The target is a bacterial protein containing a cupin type-2 domain, a fold built around a small beta barrel.

Target sequence: MRNEAMQPKNVHALTAKIVRGSDSYVAEQGSVYRSGVSAESVGSSMLWLGTISLPAGRRTSAHRHRGHETALLMTAGKEIEIWSGAALERCETVLPGDYLFIPAGVPHVAVNRSTENAEFLGARNDPAANESVVLMPELDEIVP

Starting antibody Fv: VH: EVQLVESGGGLVQPGGSLRLSCAASGYDFDYSISHWVRQAPGKGLEWVGYNIQLRGKTNYNEKFKGRFTISSDKSKNTAYLQMNSLRAEDTAVYYCSRFDLETLEFYWGQGTLVTVSS VL: DIQMTQSPSSLSASVGDRVTITCRASQAIGKYLAWYQQKPGKAPKLLIYSADYLQTGVPSRFSGSGSGTDFTLTISSLQPEDFATYYCQEAYPGRYTFGQGTKVEIK

Backbone model:
């Protein structure tokens, strides 16, 4: 058995990485994102995990995602409406503690009509910090 | 093969009316957005308005509001532009487009010429 | 009202050239921006939507960029079939204003 000191070994175990104090930004669809785990922060190849805030009285643009799925847990706030479907034909209420799944390609709008910020923990199978969105301006005019 | 065919253009006197049709063949749309865009001879493109089929939502360029009405009829697979109180400056080629909200495919017609003159 | 200003109004270029067309919105429109190509006597053809997404069937030599007020359409290597007029359009809820167009001509 050879001594490790005698032969250099390129043995580097990947380690867990901690992200502390990430900056926020306004996403293309209008909510406020704070990336935690991303390609840019930790070298993630498949996953994004972060927090999303929809301010009191605000809504997102109508939009869809071409290739990624989004999973959300509402962690704080009063409630939001989620409008979804090809022509935004479905509207449902999301409360703190609820899980929300948004399939790739599905048009959607989140609306916070309350006086409190709505907060979410979000994950997607696209590791980029900045989410790519396809805007759907005609559908924006469906949501009151 | 999906095709959109505009029809109903032609010569009309000032103050007259025309209804343009945009009939689709080769595919029946369930949900679609129909836009109308016009282009005066030698000029650029100008948005007229849209209609969202089966939702009843319509929006217009303010310039045309009150004179033009956009609608669609799923049973005939056709979008319409009703133009009233026509003026010489409405002379243009009128194009329709349809965006299928289910397949995310976008289609244009060939255009139909409207000439408003006395 | 919003104004969409394209630059240049026209340009002459040779096959193989890199072509850049700019579009400026008079107020911020996020990424609510589309690019169209139009050949004489033909309907406009959508190239780019949401500022930088390539429409299905459009060659990869076309690309879009920008956000806010300043947008760019780039053709990385001009082909004979690319000689046309190009329009930007704000595709903002309630507003769908076209720019004045940029004519790309053979040198």
């Amino acid at each position: 058995m050879r001594n490790e000191a005698m032969q250099p070994k390129n043995v580097h175990a990947l380690t867990a990485k901690i992200v502390r104090g990430s900056d926020s930004y306004v996403a293309e669809q209008g909510s406020v994102y704070r990336s935690g785990v991303s390609a840019e922060s930790v070298g993630s190849s498949m996953l994004w995990l972060g927090t999303i805030s929809l301010p009191a009285g605000r809504r997102t643009s109508a939009h869809r995602h071409r290739g990624h799925e989004t999973a959300l847990l509402m962690t704080a706030g009063k409630e939001i409406e989620i409008w979804s479907g090809a022509a935004l034909e479905r509207c449902e209420t999301v409360l703190p503690g609820d899980y929300l799944f948004i399939p790739a390609g599905v048009p959607h709008v989140a609306v916070n009509r309350s006086t409190e910020n709505a907060e979410f923990l979000g994950a997607r199978n696209d590791p980029a910090a900045n989410e790519s969105v396809v805007l759907m301006p005609e559908l924006d005019e469906i949501v009151p | 093969e999906v095709q959109l065919v505009e029809s109903g253009g032609g010569l009309v006197q000032p103050g007259g009316s025309l209804r343009l049709s945009c009939a689709a063949s080769g595919y029946d749309f369930d949900y679609s957005i129909s836009h109308w865009v016009r282009q005066a001879p030698g000029k650029g493109l100008e948005w007229v308005g849209y209609n969202i089929q089966l939702r009843g939502k319509t929006n217009y360029n303010e310039k045309f509001k009150g004179r033009f009405t956009i609608s669609s009829d799923k049973s005939k697979n056709t979008a319409y532009l009703q133009m009233n109180s026509l003026r010489a400056e409405d002379t243009a080629v009128y194009y329709c487009s349809r965006f299928d909200l289910e397949t995310l495919e976008f289609y244009w017609g060939q255009g139909t010429l409207v000439t408003v003159s006395s | 009202d919003i104004q969409m200003t394209q630059s240049p109004s026209s340009l002459s270029a040779s096959v193989g050239d890199r072509v850049t067309i700019t579009c400026r919105a008079s107020q911020a429109i996020g990424k609510y921006l589309a690019w169209y190509q139009q050949k004489p006597g033909k309907a406009p053809k959508l190239l780019i939507y949401s500022a930088d997404y390539l429409q299905t069937g459009v060659p990869s030599r076309f690309s879009g960029s920008g956000s806010g007020t300043d947008f760019t359409l780039t053709i990385s290597s001009l082909q004979p079939e690319d000689f046309a007029t190009y329009y930007c359009q704000e595709a903002y809820p309630g507003r769908y204003t076209f720019g004045q167009g940029t004519k790309v001509e053979i040198k």

The site centres on the target's Ser132 to Ile142, a stretch of loop and short helix mixing hydrophobic and acidic side chains. Around it lie Glu28, Ser61, Arg64, Arg66 and the Ala86 to Glu89 segment.

Antibody residues carry a VH or VL label, and all others belong to the target. Numbering runs sequentially along each chain. Each mutant is built on, and compared with, the best design so far, called the reference. All structures and outcomes come from computation, with no experimental confirmation.

## VH R55L, VH L104V and VL S50K

VH Arg55 hydrogen-bonds to the backbone of Ala87 and Leu88, VH Leu104 rests against Arg64, and VL Ser50 bonds to the Leu135 backbone. Is this mutant predicted to be a stronger binder than the reference, or a weaker one?

Prediction: A much weaker one, with no reliable pose. Leucine cannot make arginine's side-chain hydrogen bonds, and lysine may be too long for serine's spot, but the effects can't be separated.

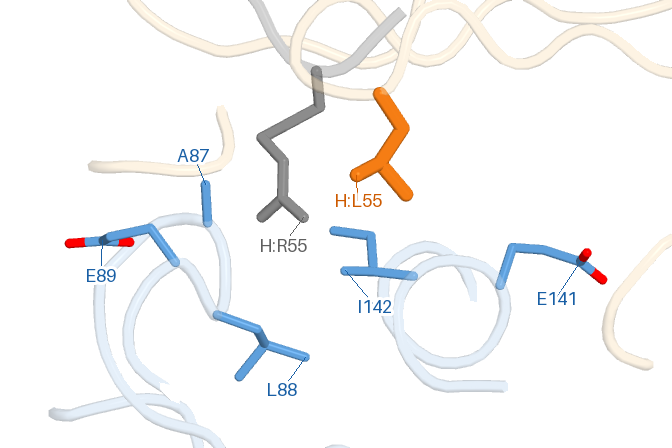
VH R55L near target Ala87, Leu88 and Ile142, with the old side chain gray, the new one orange and target residues blue. In every panel, a dashed line is a polar contact in that particular model; some don't hold up in repeat predictions, and the text doesn't count them.

## VL S50T and VL Y53D

VL Ser50 bonds to the Leu135 backbone. VL Tyr53 lies against Arg66 and Ser132 to Val134, bonding to the Val133 backbone. Should we expect this mutant to gain binding?

Prediction: No, it loses a great deal, and its placement is uncertain. Aspartate might seem a good partner for Arg66, but it probably can't replace a ring spread across the valines.

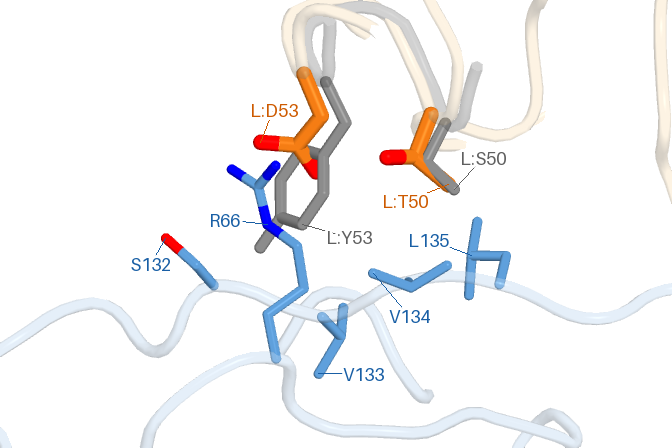
VL Y53D and S50T, laid onto the reference pose, near target Arg66, Val134 and Leu135.

## VL A91S and VL Y96F

VL Ala91 grazes Pro137, while VL Tyr96 packs against Pro137 and Glu138 and bonds to the latter's backbone. Might these mutations weaken predicted binding?

Prediction: Not weaker; stronger, in fact. This becomes the reference. The pose shifts, with VL Ser91 settling against Pro137 and VL Phe96 against Glu138 and Glu141. VH Arg55 trades its Ala87 backbone bond for one to Ile142, and VH Lys57 gains one to Glu141. The new fit may outweigh the lost tyrosine hydroxyl.

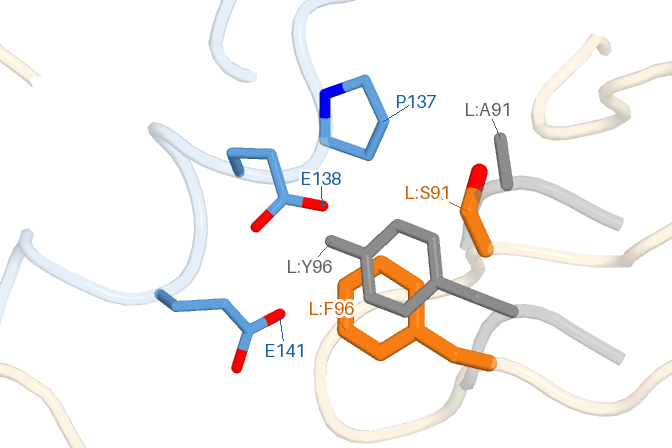
VL Y96F and A91S beside target Pro137, Glu138 and Glu141.

## VH F99M, VH L104I and VL Y53H

VH Phe99 touches Glu138, VH Leu104 now only brushes the target around Met136, and VL Tyr53 covers Arg66 and Val134. True or false: this mutant is expected to bind less well than the reference.

Prediction: True, far less well, and no trustworthy pose emerges. Histidine's smaller, more polar ring may cover Val134 poorly, though either VH mutation could contribute.

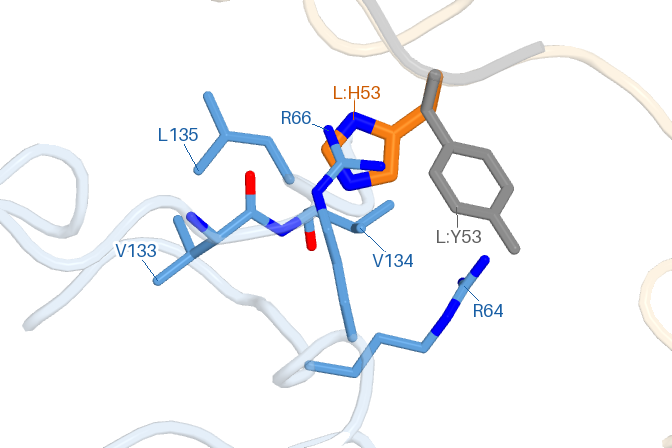
VL Y53H, laid onto the reference pose, near target Arg66 and Val134.

## VH I33V, VH I52L and VL P93K

VH Ile33 sits against Glu138, VH Ile52 against Glu141 and Ile142, and VL Pro93 against Asp140. Is this mutant predicted to bind more strongly?

Prediction: Yes, it appears to, and it takes over as the reference. VH Val33 keeps Glu138, VH Leu52 keeps Ile142, and VL Lys93 just reaches Glu141. VH Tyr50 moves its hydrogen bond from Glu141 to the Glu138 backbone, and VH Tyr31 meets Ala86 and Ala87. Subtle repacking could explain the gain, as could positive charge near an acidic helix.

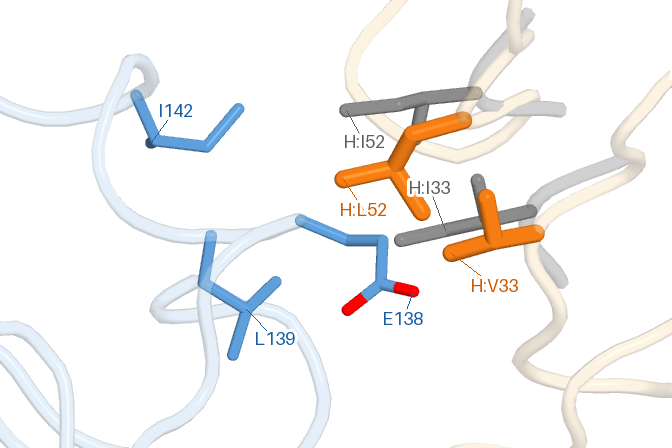
VH I52L and I33V near target Glu138 and Ile142, with the old binder laid onto the new pose.

## VH K57R, VL S91L and VL G94N

VH Lys57 lies along Glu141 and Ile142, VL Ser91 touches Pro137, and VL Gly94 skims Glu141. Going by predicted binding, keep or toss?

Prediction: Toss; binding worsens sharply, with no dependable pose. Arginine preserves lysine's charge, so suspicion falls more on the bulk added at two small VL residues.

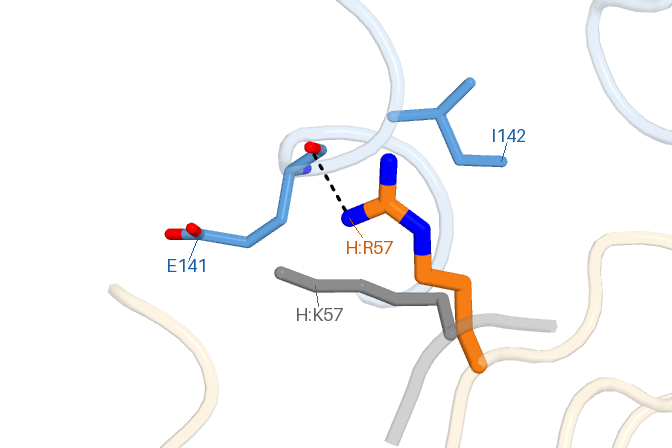
VH K57R beside target Glu141 and Ile142.

## VH R55F and VL S91I

VH Arg55, again bonded to the Ala87 and Leu88 backbone, also packs against Ile142. VL Ser91 contacts Pro137. Which better describes this mutant's modelled binding: stronger or weaker?

Prediction: Far weaker, and the complex can't be placed with confidence. Phenylalanine offers backbone carbonyls no hydrogen-bond donor, and branched isoleucine may fit badly beside Pro137.

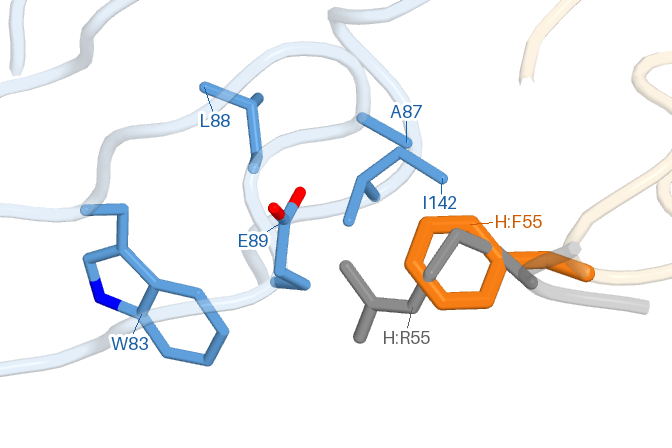
VH R55F near target Trp83, Ala87, Leu88 and Ile142.

## VH Y31L, VH Y50H and VL Y32H

VH Tyr31 covers Ala86 and Ala87, and VH Tyr50 bonds to the Glu138 backbone. VL Tyr32 bonds to Ser61 and Asp140 while lying on Leu135 and Pro137. Should this count as a predicted gain-of-binding mutant?

Prediction: No, it loses binding heavily. VH Leu31 hardly reaches the alanines, and VH Leu101 loses them too. VH His50 still touches Glu138 but drops the bond. VL His32 keeps Ser61 and Leu135 but gives up Pro137 and Asp140. The replacements seem too short to span what the tyrosines do.

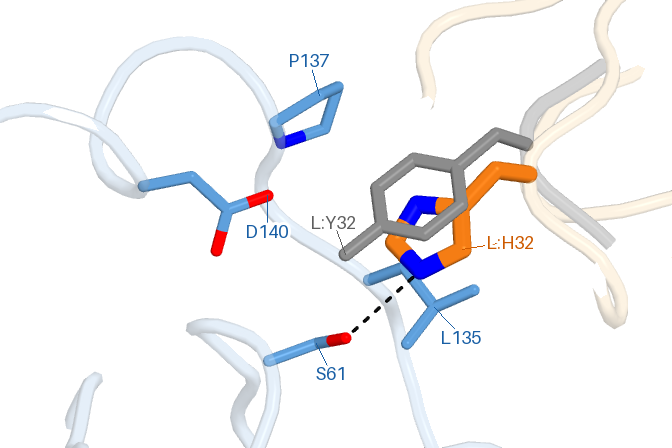
VL Y32H among target Ser61, Leu135, Pro137 and Asp140.

## VH R55I, VL K31R and VL G94R

VH Arg55 holds the Ala87 and Leu88 backbone, VL Lys31 forms a salt bridge with Glu28, and VL Gly94 sits at the edge of Glu141. Would you expect a weaker binder?

Prediction: Yes, a much weaker one, without a credible pose. Arginines sound suitable near glutamates, but any benefit may be swamped by losing the VH Arg55 bonds or the freedom glycine gives its loop.

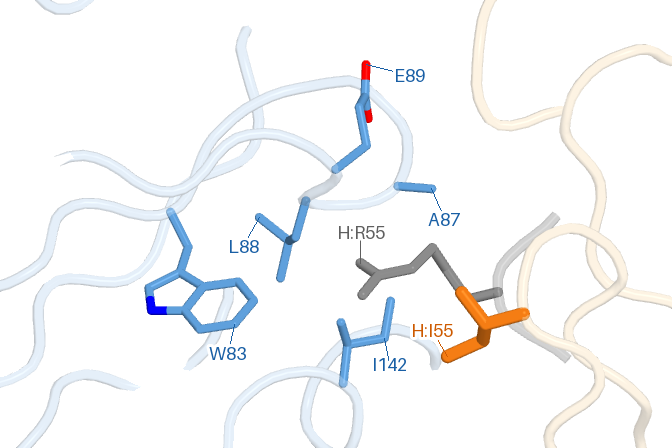
VH R55I near target Ala87, Leu88 and Ile142.

## VH R55P and VL K93S

VH Arg55 bridges the Ala87 region and Ile142, whereas VL Lys93 only grazes Glu141. True or false: predicted binding falls below the reference.

Prediction: True, far below, and the pose is unresolved. Proline donates no hydrogen bonds and could distort CDR-H2. Both mutations also remove positive charge facing an acidic surface.

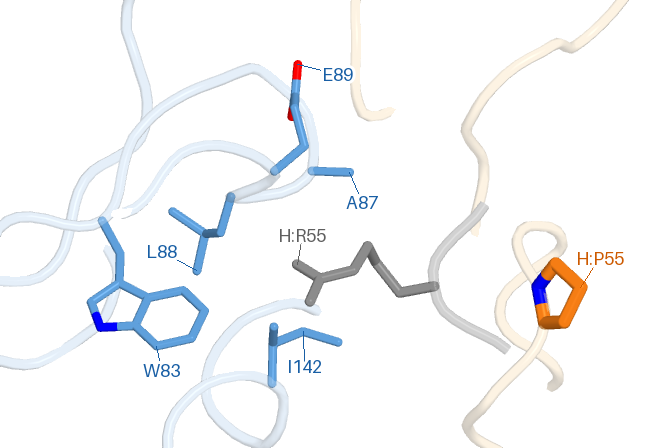
VH R55P, laid onto the reference pose, near target Ala87, Leu88 and Ile142.

## VH L52I, VH Q53H and VL S91A

VH Leu52 packs against Ile142, VH Gln53 has no lasting target contact, and VL Ser91 meets Pro137. Is this mutant predicted to bind more tightly?

Prediction: No, it appears to bind much more weakly. VH Ile52 and VL Ala91, both starting residues, keep those contacts, and VH His53 stays clear of the target. Elsewhere, VH Tyr31 loses Ala87 and VH Lys57 loses Ile142. These modest changes don't explain so large a drop.

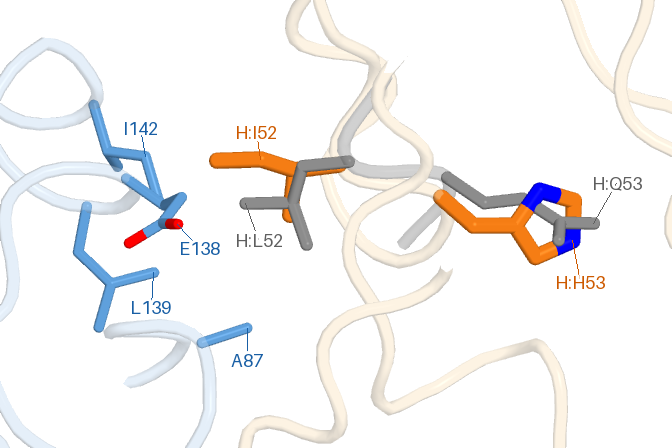
VH L52I and Q53H near target Ala87, Glu138 and Ile142.

## VH Y31A, VH L52F and VL Y32A

VH Tyr31 lies over Ala86 and Ala87, VH Leu52 meets Ile142, and VL Tyr32 links Ser61, Leu135, Pro137 and Asp140. Keep or toss, as far as modelled binding goes?

Prediction: Toss; binding falls steeply, and no convincing pose remains. Alanines strip away the rings and their hydroxyls, probably leaving gaps, while phenylalanine may crowd Ile142.

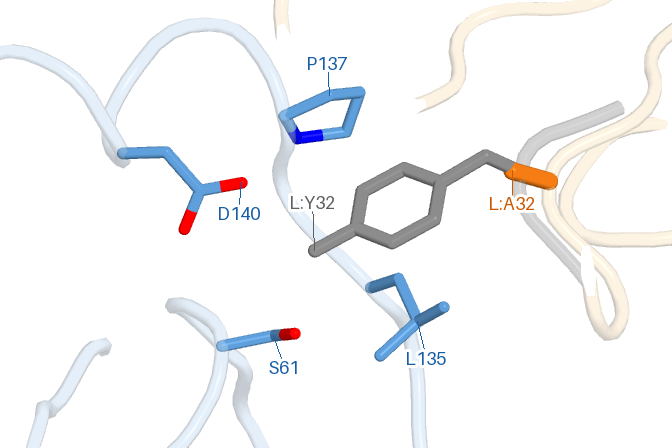
VL Y32A among target Ser61, Leu135, Pro137 and Asp140.

## VH L52V, VH L54F and VL S91D

VH Leu52 contacts Ile142, VH Leu54 brushes Ala87, and VL Ser91 rests on Pro137. Do you expect a stronger binder or a weaker one?

Prediction: A far weaker one, with an uncertain pose. Aspartate brings negative charge toward an already acidic helix, and valine may fall short of Ile142.

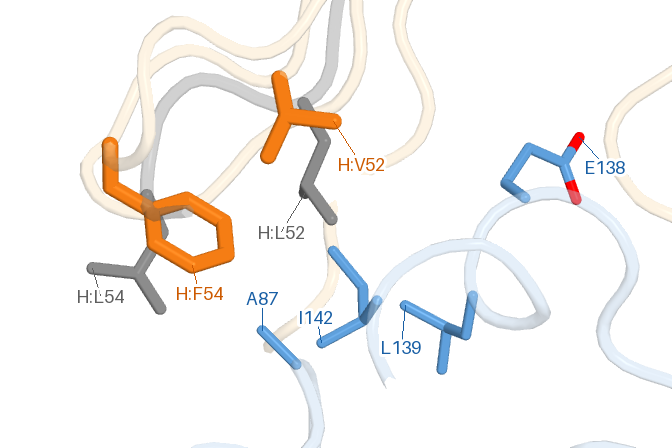
VH L52V and L54F, laid onto the reference pose, near target Ala87 and Ile142.

## VH L54I, VH L104K and VL G94D

VH Leu104 packs against Arg64 and Met136. VH Leu54 and VL Gly94 lightly touch Ala87 and Glu141, respectively. Is a gain of binding expected?

Prediction: No, a large loss, with no reliable placement. Like charges may be responsible, since lysine would sit near Arg64 and aspartate near Glu141.

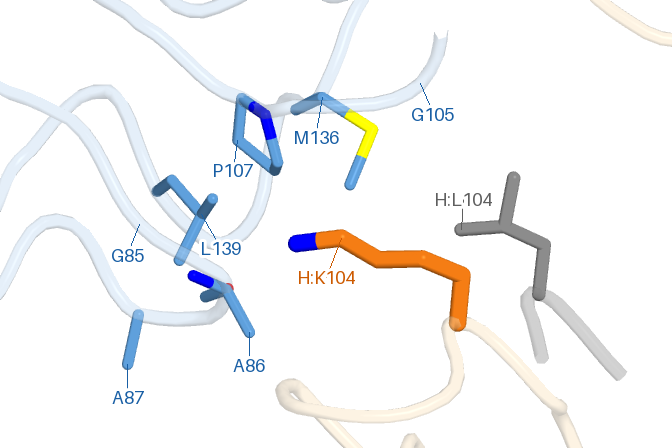
VH L104K, laid onto the reference pose, near target Ala86, Met136 and Leu139.

## VH F99L, VH E102I and VH F106Q

VH Phe99 packs against Glu138, VH Glu102 skims Ala86, and VH Phe106 just reaches Glu138. Might this mutant be a weaker binder in the model?

Prediction: Not weaker but stronger, making it the new reference. VH Leu99 retains Glu138, VH Gln106 has no stable target contact, and the VH Ile102 backbone hydrogen-bonds to Arg64. Because that bond uses the main chain, CDR-H3 may simply be sitting better. Shedding a negative charge could also help.

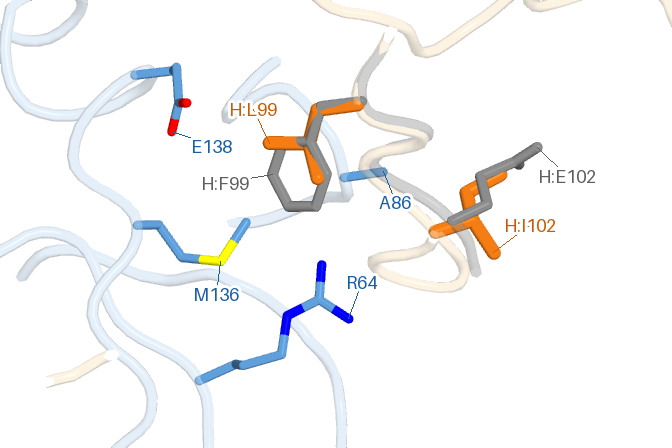
VH F99L and E102I near target Arg64, Ala86 and Glu138.

## VH Y31D and VL F96M

VH Tyr31 covers Ala86 and Ala87 and now bonds to Glu89. VL Phe96 lies against Pro137 and Glu138. True or false: the mutant is predicted to bind less well.

Prediction: True, it binds less well. VL Met96 preserves both contacts, but VH Asp31 keeps only Ala86, and VH Leu101 slips off both alanines. Aspartate is probably too short here, and may be repelled by Glu89.

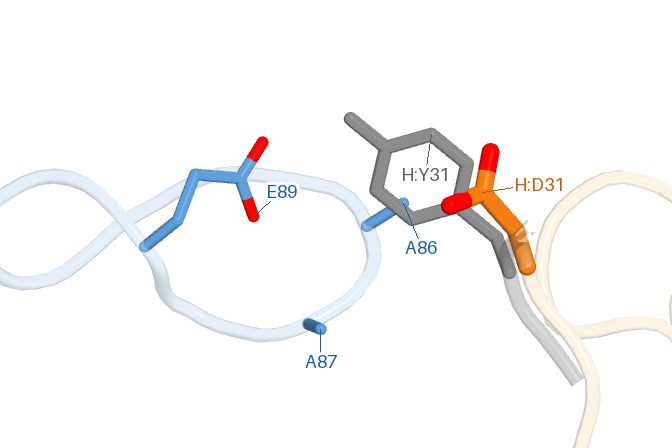
VH Y31D beside target Ala86, Ala87 and Glu89.

## VH R55Y, VH K57L and VL S91M

VH Arg55 bonds to the Ala87 and Leu88 backbone, VH Lys57 touches Glu141 and Ile142, and VL Ser91 contacts Pro137. Is stronger binding predicted?

Prediction: No, it appears far weaker. VH Tyr55 keeps the Ala87 bond but not the one to Leu88, and VH Leu57 loses Ile142. VL Met91 still meets Pro137, but VL Tyr32 stops packing against Asp140. The thinner contacts and lost positive charge may both matter.

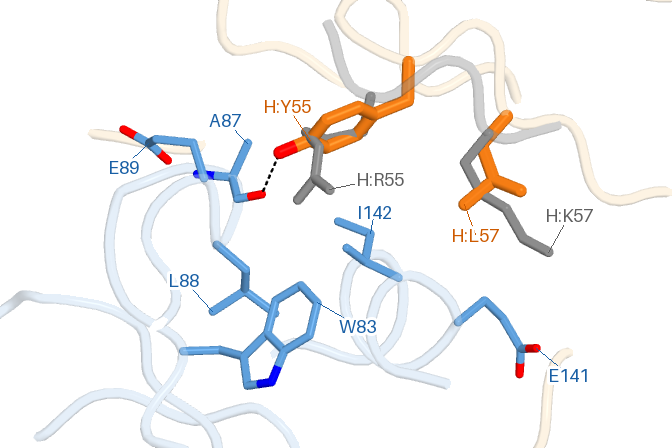
VH R55Y and K57L near target Ala87, Leu88, Glu141 and Ile142.

## What this target wants

The best design carries VH I33V, I52L, F99L, E102I and F106Q with VL A91S, P93K and Y96F. It is predicted to bind far better than the start, with a confidently modelled interface.

Final sequence: VH: EVQLVESGGGLVQPGGSLRLSCAASGYDFDYSVSHWVRQAPGKGLEWVGYNLQLRGKTNYNEKFKGRFTISSDKSKNTAYLQMNSLRAEDTAVYYCSRLDLITLEQYWGQGTLVTVSS VL: DIQMTQSPSSLSASVGDRVTITCRASQAIGKYLAWYQQKPGKAPKLLIYSADYLQTGVPSRFSGSGSGTDFTLTISSLQPEDFATYYCQESYKGRFTFGQGTKVEIK

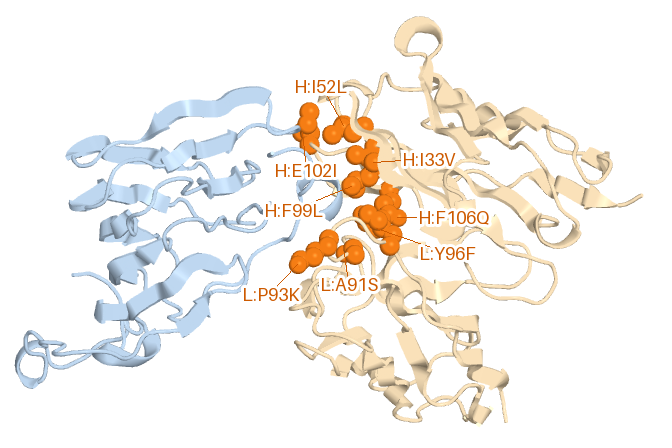
The final complex, with the target pale blue, the binder pale orange and side chains that differ from the start as orange spheres.

Every mutant combines mutations, so preferences at single positions are inferences. The predictions favor surrounding the Pro137 to Ile142 stretch with close packing: aliphatic VH Val33, Leu52 and Leu99, aromatic VL Phe96, and a small, polar VL Ser91. VH His35 and Tyr50 add hydrogen bonds to Glu138.

On the flanks, they favor arginine at VH 55 for the Ala87 and Leu88 backbone, and tyrosines at VH 31, VL 32 and VL 53, where a ring can pack while its hydroxyl bonds. The best design also keeps lysines at VH 57 and VL 31 beside glutamates, and serine at VL 50 against the Leu135 backbone. Its hydrophobic CDR-H3 covers Ala86, Ala87, Met136 and Leu139 while offering its main chain to Arg64.

The predictions argue against replacing VH Arg55, shrinking those tyrosines, enlarging VL Ser91 or Gly94, and placing acids near the target's acidic residues or lysine near Arg64.